Side-chain swaps in a minibinder against a Stenotrophomonas pili assembly chaperone

The target is a pili assembly chaperone N-terminal domain-containing protein from Stenotrophomonas.

Target sequence: MRPSAWLLLALLPAMGHAQGLTVSPITVRVPASEPQASVRVANHGQAPWPAEAHLYVWRQEDDADHLEPADDLALSPSRFDIAPGGEQRLRVVRLGAPPAREERAYRLVIEQRRGDAPASPALLRYSAPVFVLPDDTLPSRPVLVAEVVADAAGERLRVRNPGPLHARLADLAFVDATGHRQALYADLAGYVLPGQARSWALPTRAGGYAGGRFLARLNALGEAELAPPAPASP

Starting minibinder: MSNLEKILKEIEFFEDSLINLIFKKMSESDDPEELEKYKKAIKELLKLVDKVTEMLKSGNVDEIDEVLKVDGNKFENIIILKKKQ

The two are predicted to dock like this:
Amino acid sequence: MRPSAWLLLALLPAMGHAQGLTVSPITVRVPASEPQASVRVANHGQAPWPAEAHLYVWRQEDDADHLEPADDLALSPSRFDIAPGGEQRLRVVRLGAPPAREERAYRLVIEQRRGDAPASPALLRYSAPVFVLPDDTLPSRPVLVAEVVADAAGERLRVRNPGPLHARLADLAFVDATGHRQALYADLAGYVLPGQARSWALPTRAGGYAGGRFLARLNALGEAELAPPAPASP
Amino acid sequence: MSNLEKILKEIEFFEDSLINLIFKKMSESDDPEELEKYKKAIKELLKLVDKVTEMLKSGNVDEIDEVLKVDGNKFENIIILKKKQ
Repeated sequence: MRPSAWLLLALLPAMGHAQGLTVSPITVRVPASEPQASVRVANHGQAPWPAEAHLYVWRQEDDADHLEPADDLALSPSRFDIAPGGEQRLRVVRLGAPPAREERAYRLVIEQRRGDAPASPALLRYSAPVFVLPDDTLPSRPVLVAEVVADAAGERLRVRNPGPLHARLADLAFVDATGHRQALYADLAGYVLPGQARSWALPTRAGGYAGGRFLARLNALGEAELAPPAPASP
Repeated sequence: MSNLEKILKEIEFFEDSLINLIFKKMSESDDPEELEKYKKAIKELLKLVDKVTEMLKSGNVDEIDEVLKVDGNKFENIIILKKKQ
């Protein structure tokens, strides 16, 4: 009998004043038909977990994430303490009409507040994506366009998301023209928000990247090919 | 469950009910000025409940009735304006 993944998680040590915090769900969605969504924050530690939480508008600009205070999405409560073994419900409340066609992106940031002991260990921070869903039906998967671009520092994979659904890329890989696979980024590589683009550095390889294809696991789905750019019309 | 925990759960349910009511009124409106008032009503509701919740948790309950009278009237007036004939 193999031990379950839950037994392994139960064996993870909790640090003395460090806290085990569980946030559920790990991706927050506010449906167009609903005024709000709930997030549960559980403190599995032995000490109170003093917290402050904020919502930020999430923008992407050429390989950088930018966070700005949100004015069209509200969070409550924004300041709270979670007793040992306790939990706190957070509300994410939509303050206007849902977007028409594409998801609107935010980050929920939950930070441990400093207590009365100024020599406390480094404070913990949790960040989760929040998406306000459009009225329109979203596609079931993102469709991404990828191309290799080069600059003075080397080659990069530029991935563009022209559609209305965010893309979460994991296990980014390259398969060359002979079918040989090379892992590029294990686990989470990053996000490409609706209408945005992002780049990843590519390692130098024999034969380069011509004639091959790029693959990633997209969202909670299986592996998919990132489409090449459309060829130029003659 | 402690008495405090029961009170906080009832406040949570009340807050959910008011958010749903305000959301329903927003969905019935085309008027940008009216929609702005409902947005403000939600923000004021969230502030009020956070304030009352913190006063309950800290044991500072003597002032809760006054807070509900003052701040409750602000967003109640916003919600009630549509009911007048």

All structures and binding effects here are computed predictions rather than bench measurements.

The first mutant of the binder is Ile19Val/Ile42Met. Ile19, on its first helix, rests against target Pro35, Gln36 and Val93; Ile42, on its second, meets target Leu95. This variant is predicted to bind about the same, so the starting design stays. The pose shifts, and Val19 loses target Val93 while Met42 reaches it, so the changes may offset each other.

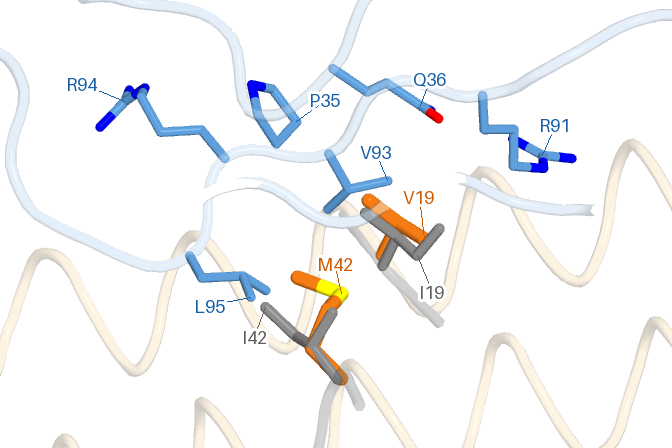
Ile19Val/Ile42Met near target Pro35, Gln36, Val93 and Leu95, with old side chains gray, new ones orange and target residues blue. These views use one predicted model apiece and draw its polar contacts as dashes; the discussion ignores those that don't recur across predictions.

Next is Glu12Phe/Glu15Lys/Leu46Thr/Lys57His. The glutamates form salt bridges with target Arg89 and Arg91, respectively, Leu46 lies against target Ser76 and Val93, and Lys57 grazes target Gln88. These swaps are expected to leave a far weaker binder, with no reliable placement on the target. Removing acids and putting a lysine beside the arginines is one plausible cause.

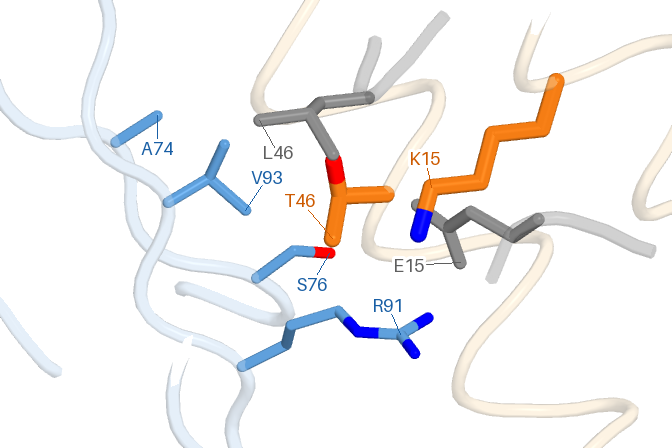
Leu46Thr and Glu15Lys with target Ala74, Ser76, Arg91 and Val93.

Glu15Ala/Asp16Asn/Ile19Leu/Ile42Val revisits three positions and adds Asp16, which bridges target Arg89 and Arg91 and hydrogen-bonds to target Gln36. The modelled interface binds worse. Ala15 makes no lasting contact, Asn16 has only a hydrogen bond to Arg91, and Leu19 hardly reaches the target. Lost charge pairing and looser packing probably both contribute.

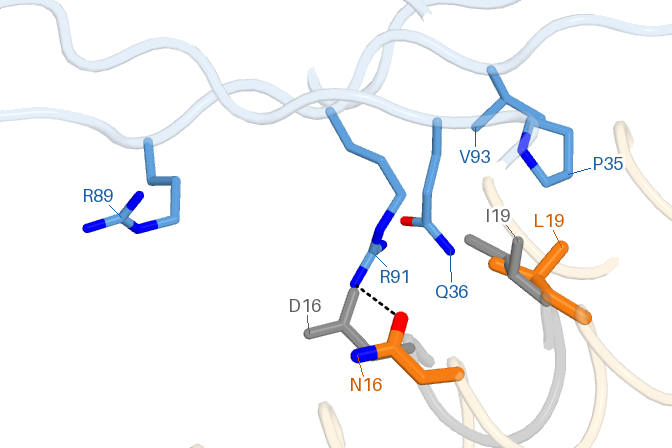
Asp16Asn and Ile19Leu with target Pro35, Gln36, Arg89, Arg91 and Val93.

Asp16Asn/Lys39Tyr neutralizes that aspartate along with a lysine that pairs with target Asp71 and leans on target Leu95. Here the prediction is much worse binding, and the model cannot settle on a pose. Both helices give up charge pairing at once, which may explain it.

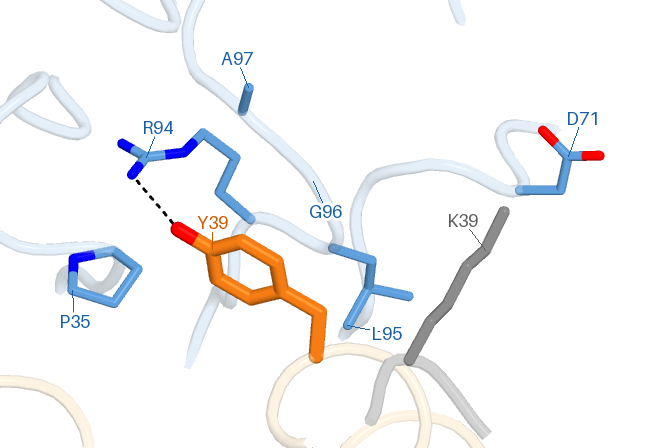
Lys39Tyr with target Asp71, Arg94, Leu95 and Gly96.

Glu15Trp/Asp16Met replaces the neighboring acids that engage target Arg91. Swapping these in leaves a far weaker binder by prediction, again without a dependable pose. Nonpolar side chains presumably cannot offer the arginines what the carboxylates do.

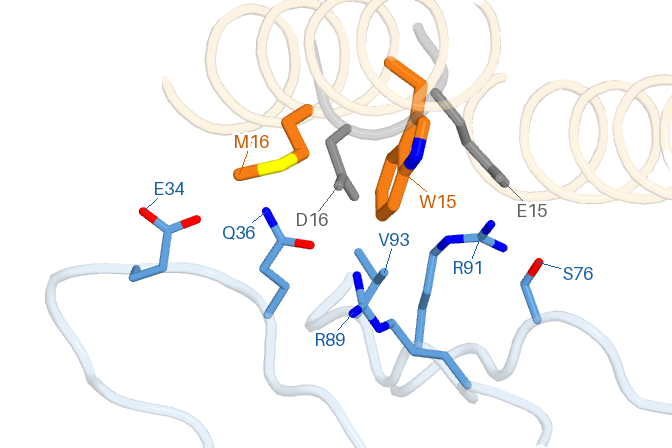
Asp16Met and Glu15Trp with target Gln36, Arg89, Arg91 and Val93.

In Glu12Asp/Lys43Leu, the old glutamate bridges target Arg89 and hydrogen-bonds to target Arg91 through backbone, while the lysine pairs with target Asp71 and touches target Leu95. The computed interface binds better, and this becomes the best design so far. Asp12 keeps the backbone bond and bridges both arginines, and Leu43 sits against Leu95. The salt bridges from binder residues 39 and 43 to Asp71 disappear, so they seem dispensable. Either the shorter acid or the more hydrophobic packing could supply the gain.

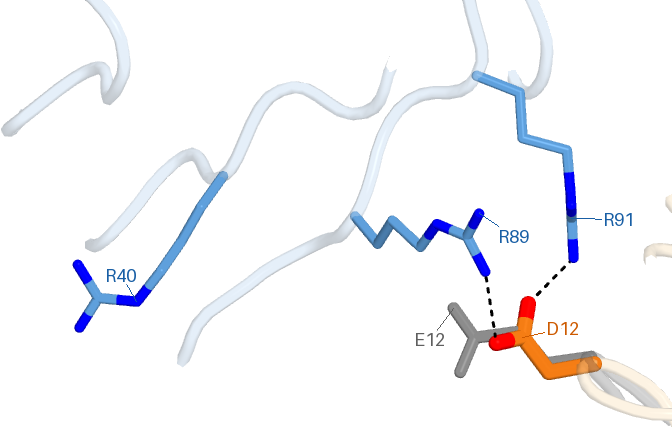
Glu12Asp with target Arg40, Arg89 and Arg91.

On that background comes Leu46Asp/Glu54Val. Leu46 covers target Ser76 and Val93, whereas Glu54 only skims target Arg79. This variant is predicted to bind much worse and has no credible docked position. The likelier culprit is Asp46, since burying a charge against valine costs hydration with little in return.

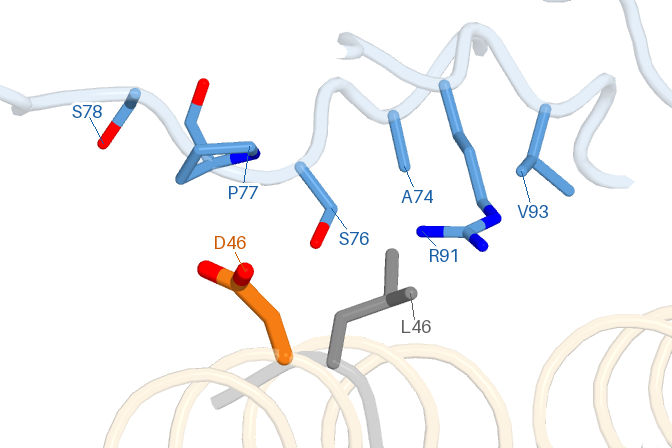
Leu46Asp with target Ala74, Ser76, Arg91 and Val93.

The next mutant is Glu15Ala/Asn20Tyr/Lys37Asn/Ile42Leu. Glu15 bridges target Arg91, Asn20 brushes target Pro35, Lys37 has no regular partner, and Ile42 touches target Leu95. The swaps are expected to make a stronger binder, and all four carry forward into the best design so far. Tyr20 packs against Pro35, Leu42 spans target Val93 and Leu95, and binder Lys57 gains a hydrogen bond to target Gln88. The added packing plausibly outweighs the lost Glu15 salt bridge and the contacts that binder Ile19 and Phe23 give up with target Val93 and Arg94.

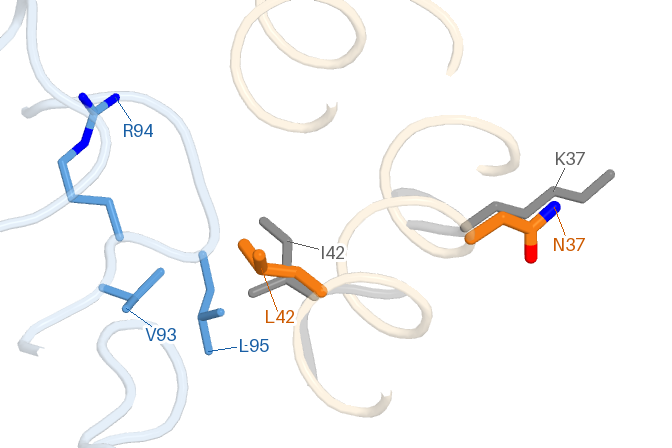
Ile42Leu and Lys37Asn with target Val93, Arg94 and Leu95.

Asp16Phe/Asp50Gly removes the acid that ties together target Gln36, Arg89 and Arg91, and another that hydrogen-bonds to target Ser76 beside Pro77. The predicted interface binds far worse, with no well-defined pose. Neither new side chain can make those polar bonds, and glycine may also loosen the second helix.

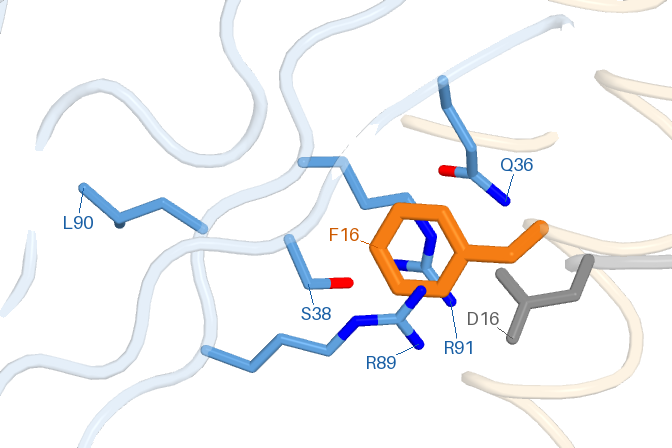
Asp16Phe, laid onto the earlier design's pose, with target Gln36, Arg89 and Arg91.

Leu21Tyr/Leu35Met changes a leucine on each of the first two helices, neither in sustained contact with the target. Predicted binding comes out about the same, and the swaps are not kept. The new side chains also stay off the interface, which likely explains the indifference.

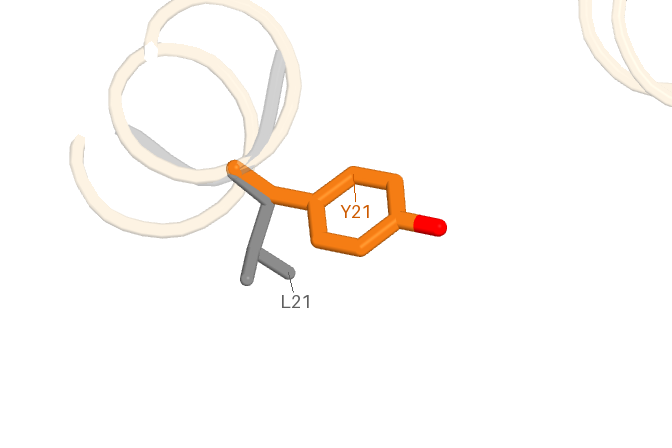
Leu21Tyr, with no target residue near enough to draw.

Asp16Gln/Leu42Ile/Leu46Arg/Lys57Trp alters the aspartate at the target's arginines, both leucines on target Val93, and the lysine bonded to target Gln88. Together they are expected to leave a much weaker binder, and no convincing pose emerges. Losing the acid while adding a positive charge near target Arg91 seems a poor match, though the four effects cannot be separated.

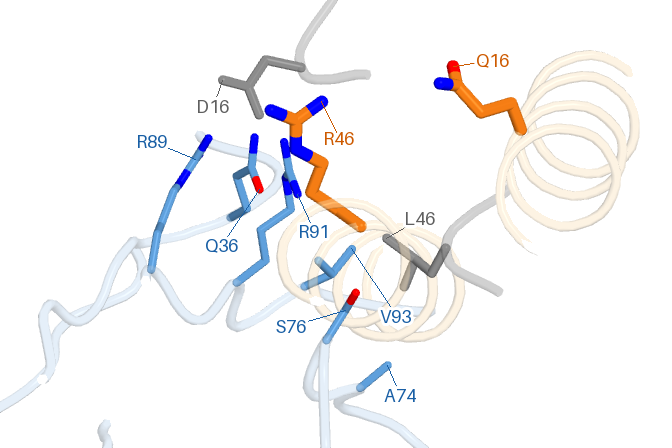
Leu46Arg and Asp16Gln, laid onto the earlier design's pose, with target Ser76, Arg89, Arg91 and Val93.

In Tyr20Arg/Leu43Phe, the outgoing residues rest on target Pro35 and Leu95, respectively. The modelled interface binds far worse. Arg20 scarcely meets the proline, and although Phe43 still touches Leu95, binder Leu42 loses target Val93. An aromatic ring probably suits proline better than arginine does, and the bulkier Phe43 may disturb its neighbor.

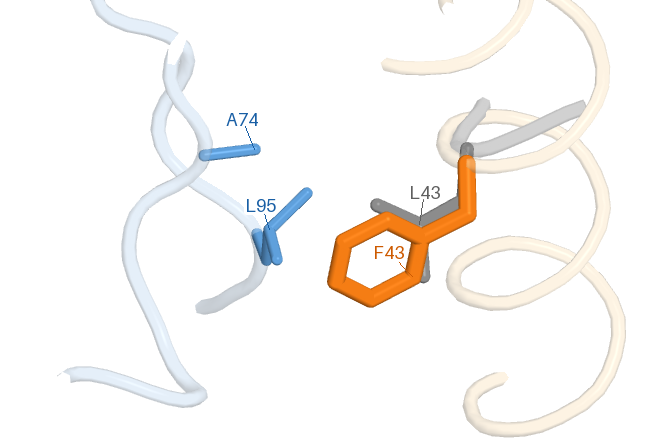
Leu43Phe with target Ala74 and Leu95.

Ile19Met/Tyr20Lys changes both binder residues that lie against target Pro35, with Ile19 also touching target Gln36. The prediction for this variant is much worse binding. Met19 turns to target Arg91 and Lys20 finds no stable partner. Binder Asp16 loses its bond to Gln36, and binder Phe23 leaves target Ser33 and Glu34 while picking up Val93. The flexible replacements seem to let the first helix slip along this loop.

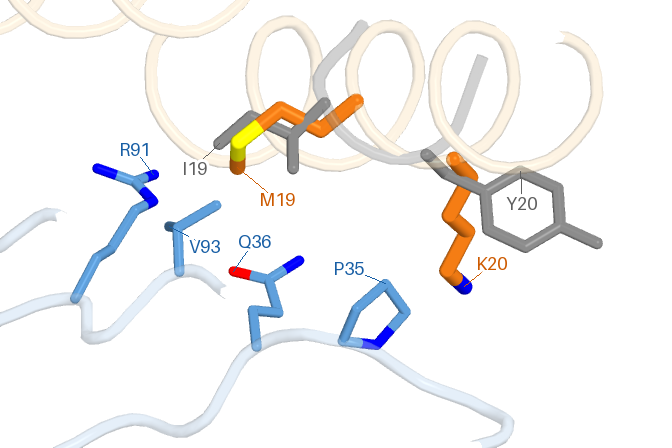
Ile19Met/Tyr20Lys with target Pro35, Gln36, Arg91 and Val93.

Next is Lys39Tyr/Asp50Glu. Lys39 now hydrogen-bonds to the backbone of target Asp71 and touches Leu95, while Asp50 bonds to target Ser76. These swaps are computed to leave a far weaker binder. Tyr39 lies on target Leu95 and Gly96 without the Asp71 bond, and Glu50 bonds to the backbone of target Ser78 instead of Ser76. Since Glu50 keeps its charge, reach and hydrogen-bond geometry may be what matter there.

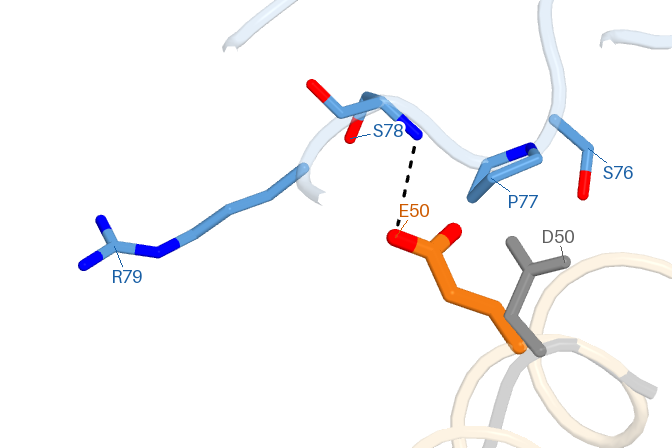
Asp50Glu with target Ser76, Pro77, Ser78 and Arg79.

Ala15Glu/Phe23Met restores the original acid where alanine just grazes target Arg91, and replaces the ring lying across target Ser33, Glu34 and Pro35. The interface is predicted to bind worse. Glu15 recovers its salt bridge, but Met23 touches target Pro35 and Arg94 and leaves Ser33 and Glu34 uncovered. The ring's broad face is probably worth more than the extra charge pair.

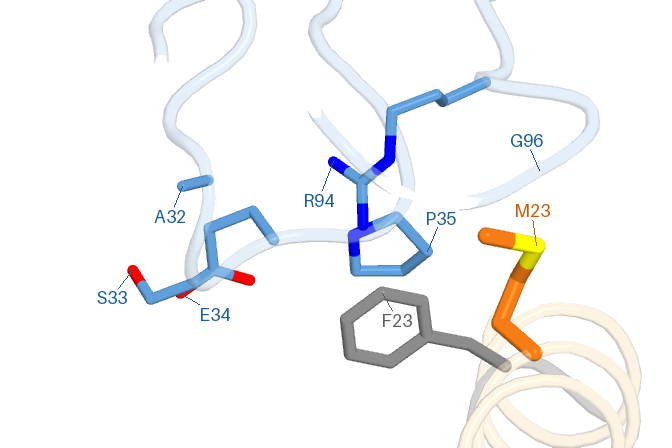
Phe23Met with target Ser33, Glu34, Pro35 and Arg94.

Phe23Tyr/Lys39Asp/Leu46Ala/Asp50Pro changes that same ring and the residues facing target Asp71, Val93 and Ser76. This variant is predicted to bind much worse, and its pose is unresolved. Asp39 could repel Asp71, Ala46 removes packing, and proline tends to break a helix, so little can be concluded about Tyr23.

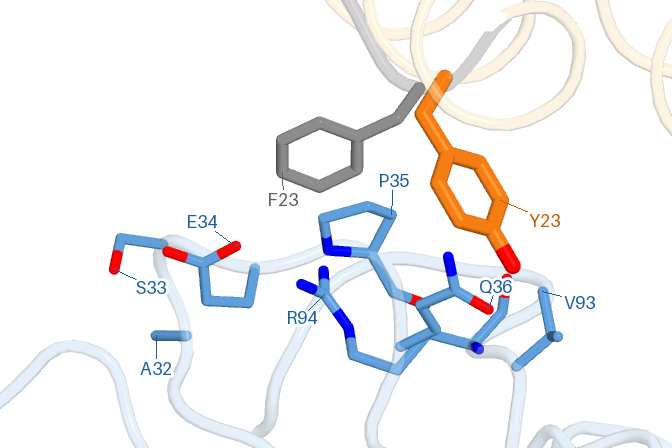
Phe23Tyr, laid onto the earlier design's pose, with target Ser33, Glu34 and Pro35.

Asp16Phe/Leu46Met returns to the aspartate at target Arg89 and Arg91 and the leucine on target Ser76 and Val93. The swaps are expected to give a far weaker binder, with no trustworthy pose. Methionine is a fairly mild substitute for leucine, so suspicion falls mainly on the missing carboxylate.

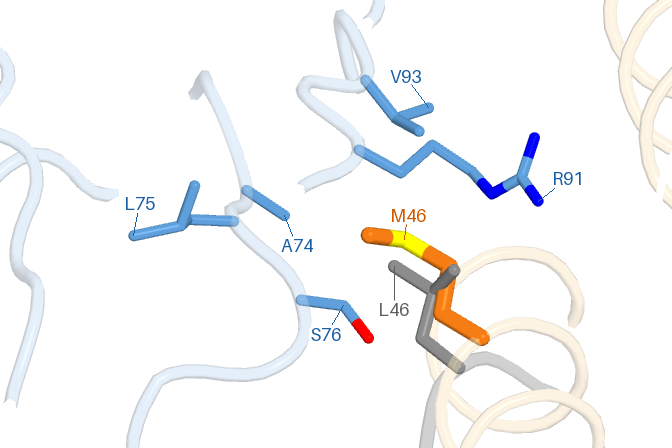
Leu46Met with target Ala74, Ser76, Arg91 and Val93.

In Met26Gln/Asp62Glu, the methionine only brushes target Leu95 and Gly96, and the aspartate, on the third helix, has no persistent target contact. The computed interface binds better, and both swaps are kept. Gln26 hydrogen-bonds to the backbone of Leu95, and binder Ile19 regains target Val93. Glu62 remains off the interface, so the amide's bond to an exposed loop is the likelier source of the gain.

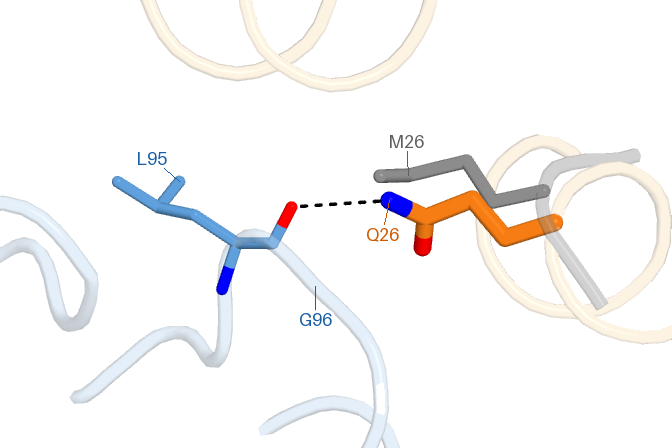
Met26Gln with target Leu95 and Gly96.

That mutant is the best design overall, with a confidently modelled interface and far better predicted binding than the start. It carries Glu12Asp/Glu15Ala/Asn20Tyr/Met26Gln/Lys37Asn/Ile42Leu/Lys43Leu/Asp62Glu.

Final sequence: MSNLEKILKEIDFFADSLIYLIFKKQSESDDPEELENYKKALLELLKLVDKVTEMLKSGNVEEIDEVLKVDGNKFENIIILKKKQ

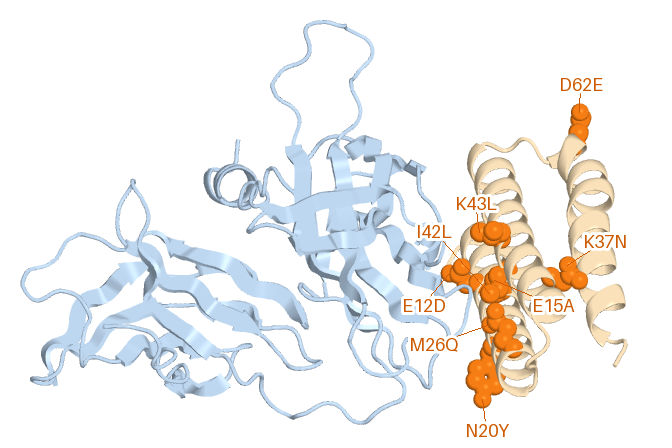
The final complex, with the target pale blue, the binder pale orange and side chains that differ from the start as orange spheres.

The predictions favor a binder that meets this target's strand arginines, Arg89 and Arg91, with aspartates at positions 12 and 16, while the acid at 15 is optional. Every mutant that replaces Asp16 fares worse. Around target Pro35, they favor Ile19 flanked by the aromatic rings of Tyr20 and Phe23. Over target Val93 and Leu95, they favor leucines at binder positions 42, 43 and 46, and no mutant replacing Leu46 yields a reliable pose. At the edges, they favor well-placed hydrogen bonds: binder Gln26 and Lys39 to the backbone of target Leu95 and Asp71, respectively, and the short Asp50 to target Ser76.

The changes to avoid are neutralizing position 16, putting long basic side chains at 20, charging or shrinking 46, and altering the reach of 50 or putting glycine or proline there. Because every mutant combines swaps, these preferences are inferred from patterns and are not isolated effects.